# Fitting a minibinder to a Pseudomonas N-acetyltransferase

The surface this minibinder covered, on an N-acetyltransferase from Pseudomonas, was a stretch of β-strands and neighbouring loops, where aromatic and aliphatic side chains lay among charged ones. All structures and binding effects described here were computed, not measured.

Target sequence: MIRPATPDDLPSMVETYNQAIADKVFANCDVPHDSIEKFRLTYFGKDRRFAVLVYLSSDGDTVAWGALKPFSARPDDETMAEVAVYVRRDMRARGVGIRLLQALEVSAREAGFESLVAIILGPNHASARGCKSQGFAECVRIPRIARLENNLVDIVWLQKKMEGNAHGFDR

Starting binder, 63 residues: MSKENFKEYLKELIKNSKNPEVKKIAQKILDHLEKGGTIESIKNHPKDLVKLYQLVKEEEKEQ

A model of the two together, with the target as the first chain:
Amino acid sequence: MIRPATPDDLPSMVETYNQAIADKVFANCDVPHDSIEKFRLTYFGKDRRFAVLVYLSSDGDTVAWGALKPFSARPDDETMAEVAVYVRRDMRARGVGIRLLQALEVSAREAGFESLVAIILGPNHASARGCKSQGFAECVRIPRIARLENNLVDIVWLQKKMEGNAHGFDR
Amino acid sequence: MSKENFKEYLKELIKNSKNPEVKKIAQKILDHLEKGGTIESIKNHPKDLVKLYQLVKEEEKEQ
Repeated sequence: MIRPATPDDLPSMVETYNQAIADKVFANCDVPHDSIEKFRLTYFGKDRRFAVLVYLSSDGDTVAWGALKPFSARPDDETMAEVAVYVRRDMRARGVGIRLLQALEVSAREAGFESLVAIILGPNHASARGCKSQGFAECVRIPRIARLENNLVDIVWLQKKMEGNAHGFDR
Repeated sequence: MSKENFKEYLKELIKNSKNPEVKKIAQKILDHLEKGGTIESIKNHPKDLVKLYQLVKEEEKEQ
């Protein structure tokens, strides 16, 4: 079951995020994020256009979450949102991430966004395949910019235009 | 993220690409970074990154 996140979900959101960092599957490979308060400020702000969703297992456990985020600080990019999805380690490769991405896309359309951008690490082939299966396409690659252990890896942007006249970067 | 690694990549494109448009766009992005821009601030100008990506991919196919 997918529902809007509440502040009570913050511990699960932080834990799932930290798993993704430890497993090297997150686009931003900074040190593990360690603050519930920072997540509260980031994800429970006042702008309701940026949905935050949780995925509940049949047992009622929060096993994944995802969010829409501002893509850039520029007002001219108001029709674009960044999307990110985080799945608990033991629940990956079961379609949970794809179902969250689909729900976030619905929320993005309802909020008036016209395109979504996923930003991932180059070696994160699972996320890239998941995004591509949902109509995202690679549109930017920044080579060797992120540090992952002893290696430099690429950052990749994947974009989906969500309607027949959707505006992306090529307008 | 380390903008110095990306700057080095852009300098290599400017030096080695056979496509003047690749060199031009790479130089434009490099100039922004050298004037104090950040990798995050580049998200405010995504069209240059998209165009650079397209041109580099086209050049790689010609190899």

Each design made one or two swaps in the parent, meaning the best binder up to that point.

## The N-terminus and the polar contacts of helix 3

The first design was Met1Ala/Tyr53Trp. Met1, in the binder's N-terminal loop, had rested on target Ile145. Tyr53, in helix 3, had lain along the target strand from Glu138 to Arg141 and hydrogen-bonded to Glu138. Computationally, this design bound less well than the parent.

Ala1 found no lasting partner, and binder Ser2 lost its backbone hydrogen bond with target Ile145. Trp53 touched only target Val140 and Arg141, with no hydrogen bond to the strand. Either swap could have been responsible.

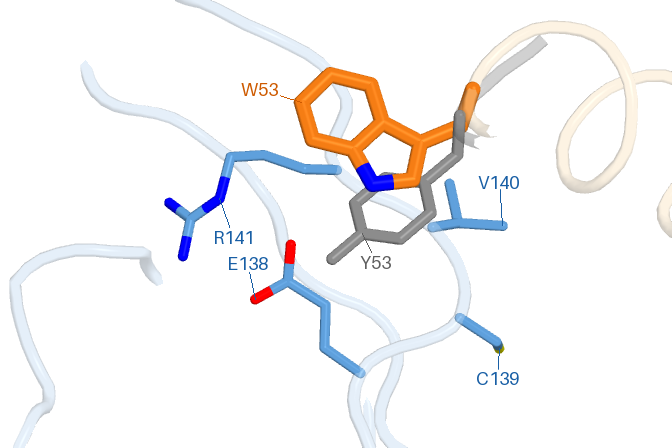
Tyr53Trp beside target Glu138 to Arg141, with the old side chain in gray, the new one in orange and target residues in blue. Each close-up shows one of several predicted models, with close polar atoms joined by dashes; the text goes by what most predictions agree on, which may be fewer bonds.

Next came Asn44Asp, in helix 3. Asn44 had hydrogen-bonded to the backbone of target Ala73 and met Arg74 through both packing and a hydrogen bond from its own backbone. Predicted binding was essentially unaffected. Aspartate kept the Ala73 bond and the packing but lost the bond to Arg74, and its negative charge yielded no salt bridge.

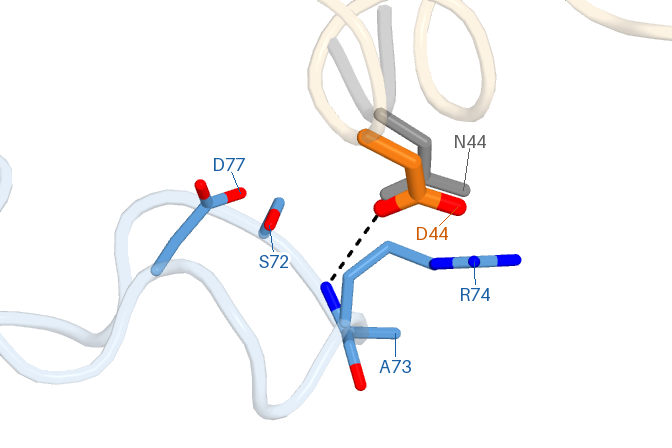
Asn44Asp with target Ser72, Ala73, Arg74 and Asp77.

When Met1Arg replaced the methionine lying on target Ile145, modelled affinity held. Arginine made no persistent contact, while binder Ser2 traded its backbone-to-backbone bond for another hydrogen bond to the Ile145 backbone. The methionine's packing seemed dispensable in this parent.

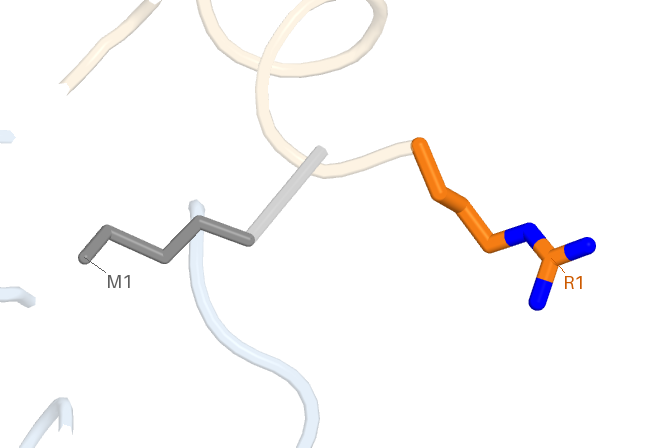
Met1Arg, with the old binder laid onto the new pose and no target residue near enough to draw.

## Helix 3 and the surface around target Trp157

Pro46Phe changed a helix 3 residue that had touched target Phe71, Trp157 and Phe169. The calculation suggested far better binding, and this design became the parent.

Phe46 kept target Phe71 and Trp157 and reached Met80, Cys139 and Gln159. Binder Ile42 also settled against Trp157, while positions 46 and 50 both let go of target Phe169. The large ring probably covered this mostly nonpolar patch more fully than proline could. Restoring a backbone NH may also have suited the helix.

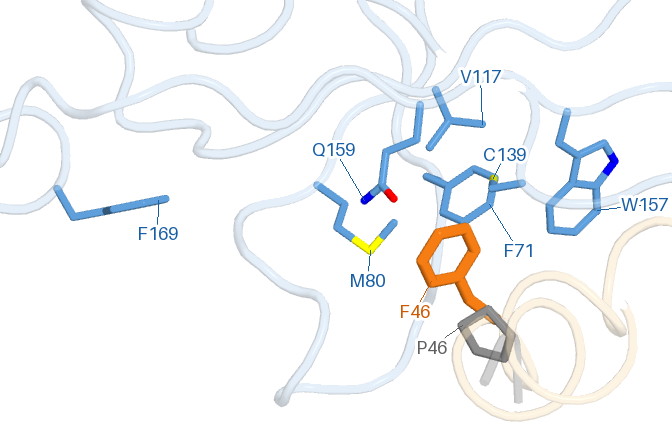
Pro46Phe among target Phe71, Met80, Cys139, Trp157 and Gln159.

Lys43Gln/Leu49Tyr altered the same helix. Lys43 had lain against target Phe71 and Trp157 and formed a salt bridge with Glu82, while Leu49 had touched target Val140 and Trp157. In the model, the pair bound far less favorably than the parent.

Gln43 kept both aromatic neighbours, added target Ile119 and hydrogen-bonded to the Phe71 backbone, but the salt bridge was gone. Tyr49 exchanged target Trp157 for Ile142. The lost charge pair and the bulkier ring were both plausible causes, which this design could not separate.

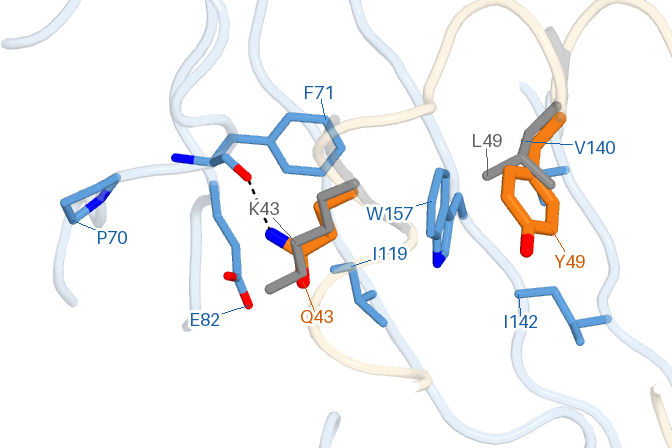
Lys43Gln/Leu49Tyr with target Phe71, Glu82, Val140, Ile142 and Trp157.

Ile39Tyr/Ile42Leu replaced two helix 3 isoleucines, which had touched target Ile145 and Trp157 respectively. Predicted binding was enhanced, and both swaps joined Phe46 in the parent.

Tyr39 spanned target Ile142, Ile145, Ile155 and Trp157 and hydrogen-bonded to the tryptophan, whereas Leu42 only grazed Ile142 and Trp157. In helix 1, Asn5 gained target Arg144, and Phe6 traded target Ile145 for Pro143. Tyrosine's ring and hydroxyl plausibly suited a greasy patch with one polar partner, although neither swap was tested alone.

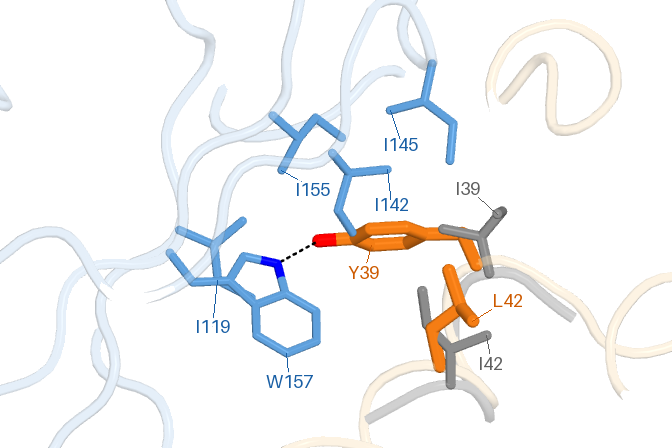
Ile39Tyr/Ile42Leu with target Ile142, Ile145, Ile155 and Trp157.

## From target Pro143 across to the Arg74 loop

Tyr9Phe removed the hydroxyl from a helix 1 ring that sat on target Pro143. Expected affinity held, and the parent was retained. Phe9 sat on the same proline, suggesting that the hydroxyl added little.

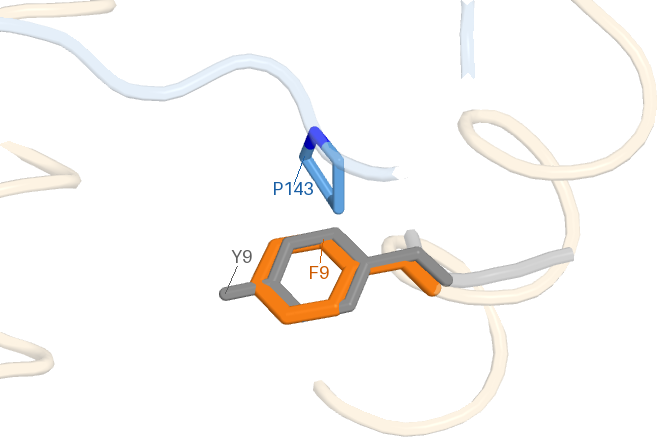
Tyr9Phe beside target Pro143.

Val50Ala trimmed a helix 3 side chain that, in this parent, leaned on target Cys139. Modelling suggested unchanged binding. Ala50 only brushed target Cys139 and Val140, and binder Asn44 lost a hydrogen bond to target Ser72, so neither original contact appeared essential.

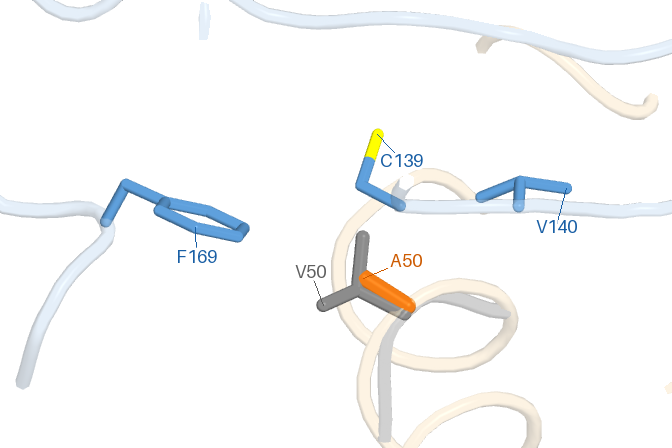
Val50Ala with target Cys139, Val140 and Phe169.

Phe46Met replaced the ring lodged among target Phe71, Met80, Cys139, Trp157 and Gln159. Computationally, it bound less well than the parent. Methionine kept three of those partners and added Val117, but lost Cys139 and Gln159. A flexible chain probably filled this site less well than a broad, rigid ring.

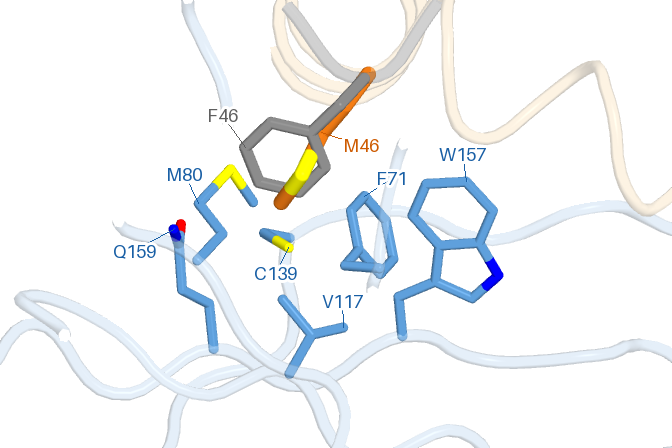
Phe46Met among target Phe71, Met80, Val117, Cys139, Trp157 and Gln159.

Asn44Thr was examined next, where the asparagine now hydrogen-bonded to target Ser72 and the Ala73 backbone and rested on Arg74. Predicted binding was about the same. Threonine kept only the Arg74 packing. The lost bonds may have been worth little because water could replace them.

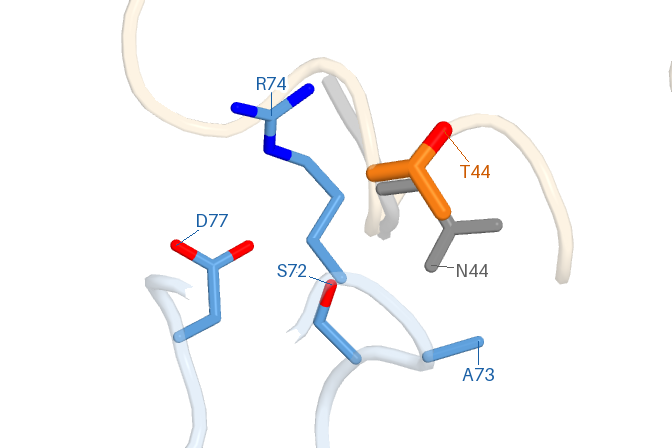
Asn44Thr with target Ser72, Ala73, Arg74 and Asp77.

Leu42Glu/Lys47Ala changed two helix 3 residues. Leu42 had skimmed target Ile142 and Trp157, and Lys47 had just reached target Asp77. With both swaps in place, modelled affinity fell steeply.

Glu42 formed a salt bridge with target Arg74, and Ala47 had no regular partner. Elsewhere, binder Ser2 lost its backbone bond, Phe6 left target Pro143, and Asn5 moved from target Arg144 to Ile145. A charge beside nonpolar residues may have shifted the binder, though removing the lysine could also have mattered. A new salt bridge was no guarantee of improvement.

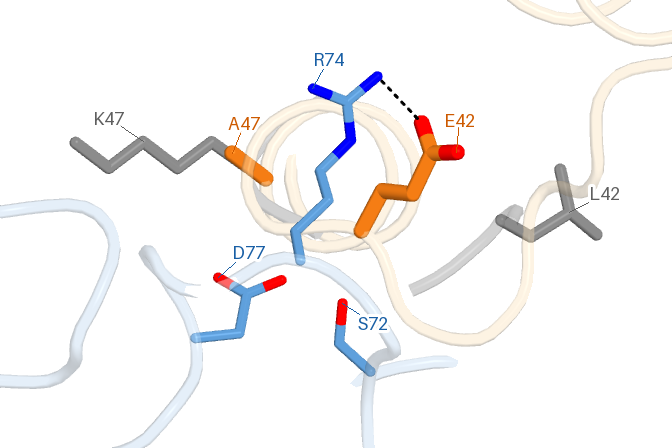
Leu42Glu/Lys47Ala with target Ser72, Arg74 and Asp77, the old binder laid onto the new pose.

## Along the target from Glu138 to Ile145

Tyr53Leu replaced the tyrosine that followed target Glu138 to Arg141 and hydrogen-bonded to the glutamate. The calculation suggested far poorer binding. Leucine touched only Val140 and Arg141, and its side chain could offer no hydrogen bond, probably leaving polar groups on the strand without a partner.

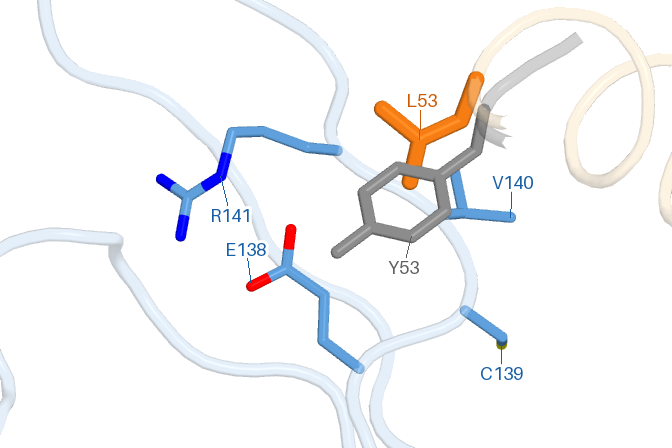
Tyr53Leu beside target Glu138, Cys139, Val140 and Arg141.

Met1Tyr/Leu49Phe introduced two rings. In this parent, Met1 touched target Cys29, Asp30, Ile145, Ala146 and Ile155, with a backbone hydrogen bond to Asp30, and Leu49 lay on target Val140 and Trp157. The design was computed to bind less favorably than the parent.

Tyr1 retained only target Ile145. Phe49 added target Ile142, but binder Tyr39 lost its packing on both Ile142 and Trp157. A ring at 49 may have competed with Tyr39 for space, although the N-terminal losses offered another explanation.

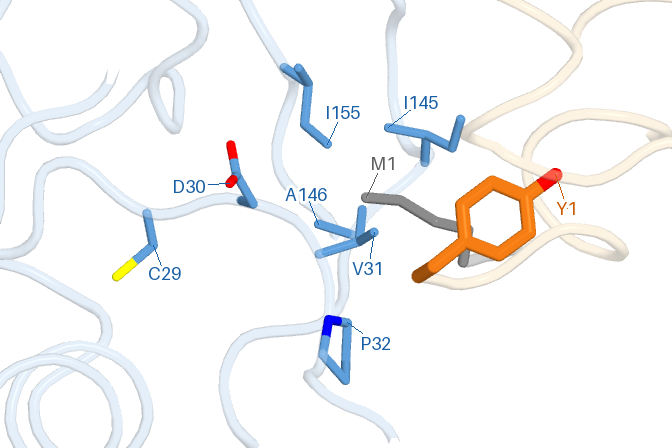
Met1Tyr with target Cys29, Asp30, Ile145, Ala146 and Ile155.

Phe6Ser was examined in helix 1, where the ring had covered target Ile142 and Pro143. Predicted binding was diminished. Serine made only glancing contacts from Ile142 to Ile145, and was presumably too small and polar to bury that surface.

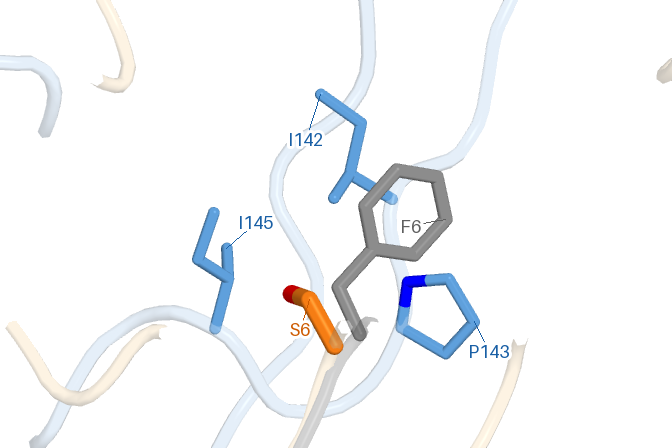
Phe6Ser with target Ile142, Pro143 and Ile145.

Tyr53Ser returned to the tyrosine that lay along the target strand and bonded to Glu138. With serine there, modelled affinity held, and the parent stayed as it was.

Ser53 touched target Val140 and hydrogen-bonded to the Arg141 backbone. Unlike tryptophan or leucine, it kept a polar link to the strand, which may have mattered more than size. Other shifts could also have compensated, including a new salt bridge from binder Glu12 to target Arg144.

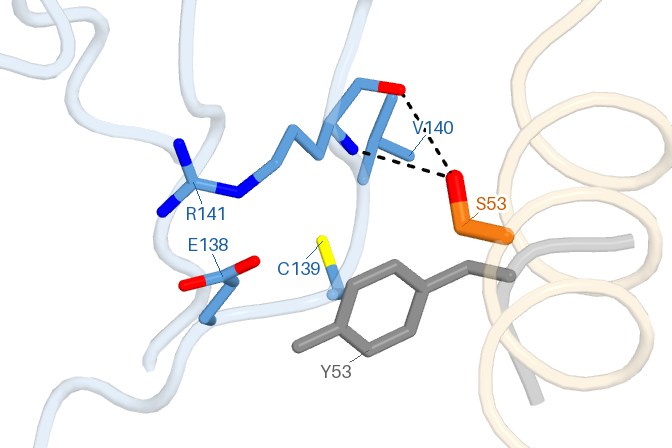
Tyr53Ser beside target Glu138, Cys139, Val140 and Arg141.

## Helices 1 and 2 and the target's Pro143 loop

Asn5Tyr changed a helix 1 residue that had rested on target Arg144. Modelling suggested better binding, and the swap was carried into the parent. Tyr5 covered both Pro143 and Arg144, and binder Phe46 gained target Val117. The flat ring probably gave the proline and arginine a broader face to lie against.

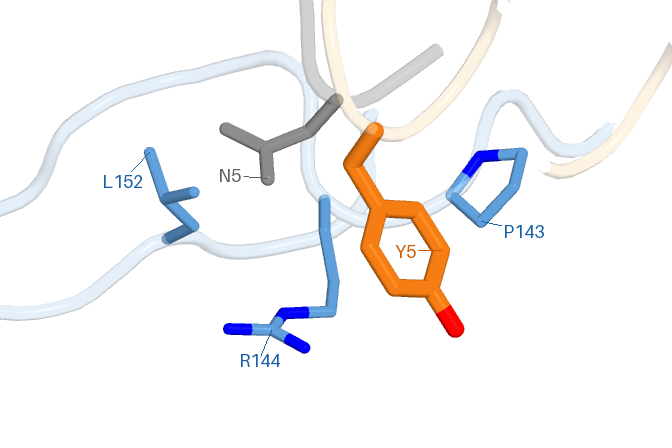
Asn5Tyr with target Pro143, Arg144 and Leu152.

Tyr5Phe/Leu42Arg altered that tyrosine along with the helix 3 leucine, which lightly touched target Ile142, Ile145 and Trp157. Computationally, the design bound far less well than the parent.

Phe5 kept target Arg144 but exchanged Pro143 for Leu152, while Arg42 had the same faint contacts as leucine. Binder Met1 lost target Ala146 and Ile155, and Ser2 lost its backbone bond. This echoed the earlier design with a charge at 42, but both included a second swap, so the blame remained uncertain.

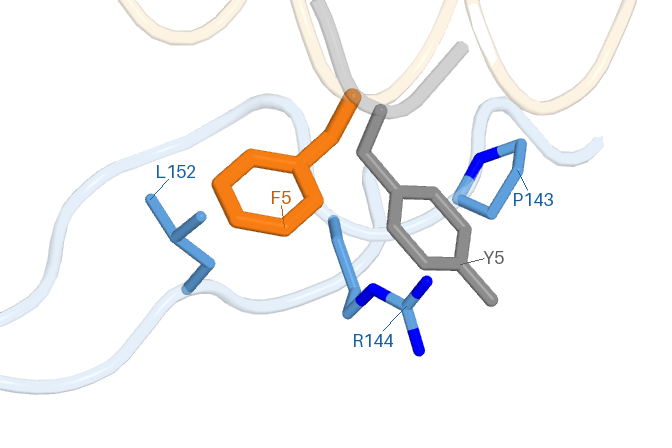
Tyr5Phe with target Pro143, Arg144 and Leu152.

Tyr9Arg put a charged chain in place of the binder ring on target Pro143. Predicted binding was essentially unaffected. Arginine scarcely reached the proline, so close packing from this position seemed unnecessary.

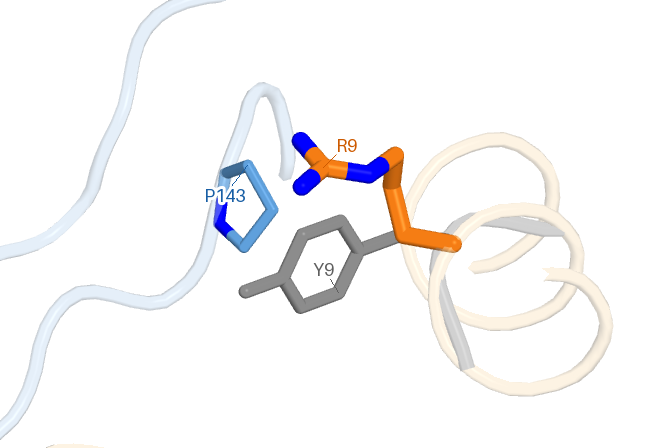
Tyr9Arg beside target Pro143.

Lys24Ala shortened a helix 2 residue that had no sustained contact with the target. Expected affinity held. Alanine made no such contact either, consistent with a position outside the interface.

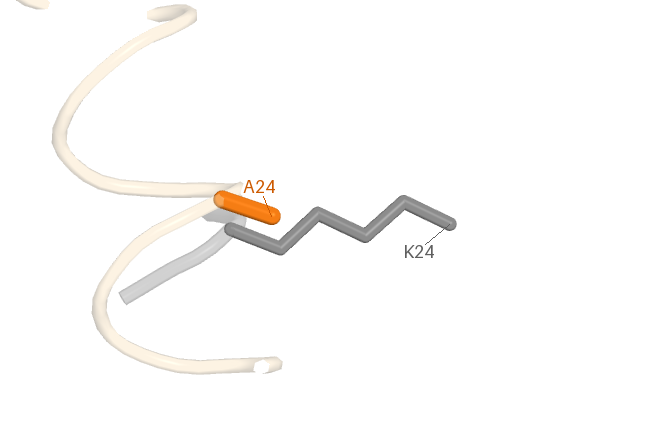
Lys24Ala, with no target residue near enough to draw.

## The interface as a whole

The best design overall carried Asn5Tyr/Ile39Tyr/Ile42Leu/Pro46Phe. It was predicted to bind far better than the starting binder, and its interface was modelled with confidence.

Final sequence: MSKEYFKEYLKELIKNSKNPEVKKIAQKILDHLEKGGTYESLKNHFKDLVKLYQLVKEEEKEQ

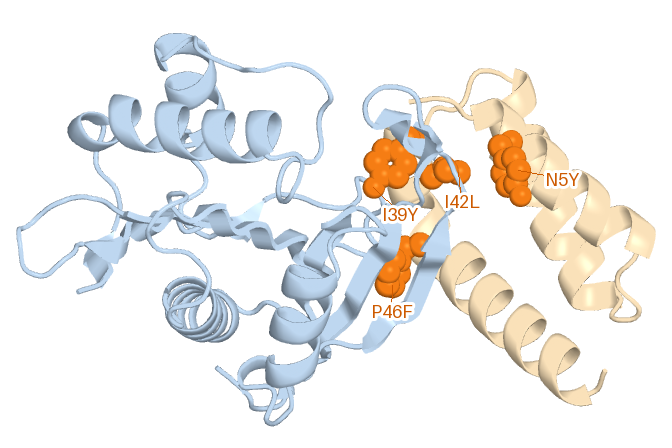
The final complex, with the target in pale blue, the binder in pale orange and the side chains changed by Asn5Tyr/Ile39Tyr/Ile42Leu/Pro46Phe as orange spheres.

The predictions favored aromatic side chains on two patches of the target. Around Trp157, they favored binder Phe46 over proline or methionine, and Tyr39 in company with Leu42. From target Ile142 to Arg144, they favored binder Tyr5 and Phe6. Binder position 53 appeared to need a hydrogen bond to the target strand, which tyrosine or serine supplied. Lys43, paired with target Glu82, and Leu49 seemed worth keeping, as did the hydrogen bond from binder Ser2 to the target Ile145 backbone, though that evidence came from paired swaps.

Binder positions 9, 24, 44 and 50 tolerated the swaps tried. The predictions argued against leucine at 53 and serine at 6 and, less certainly, against a charge at 42 or a ring at 49.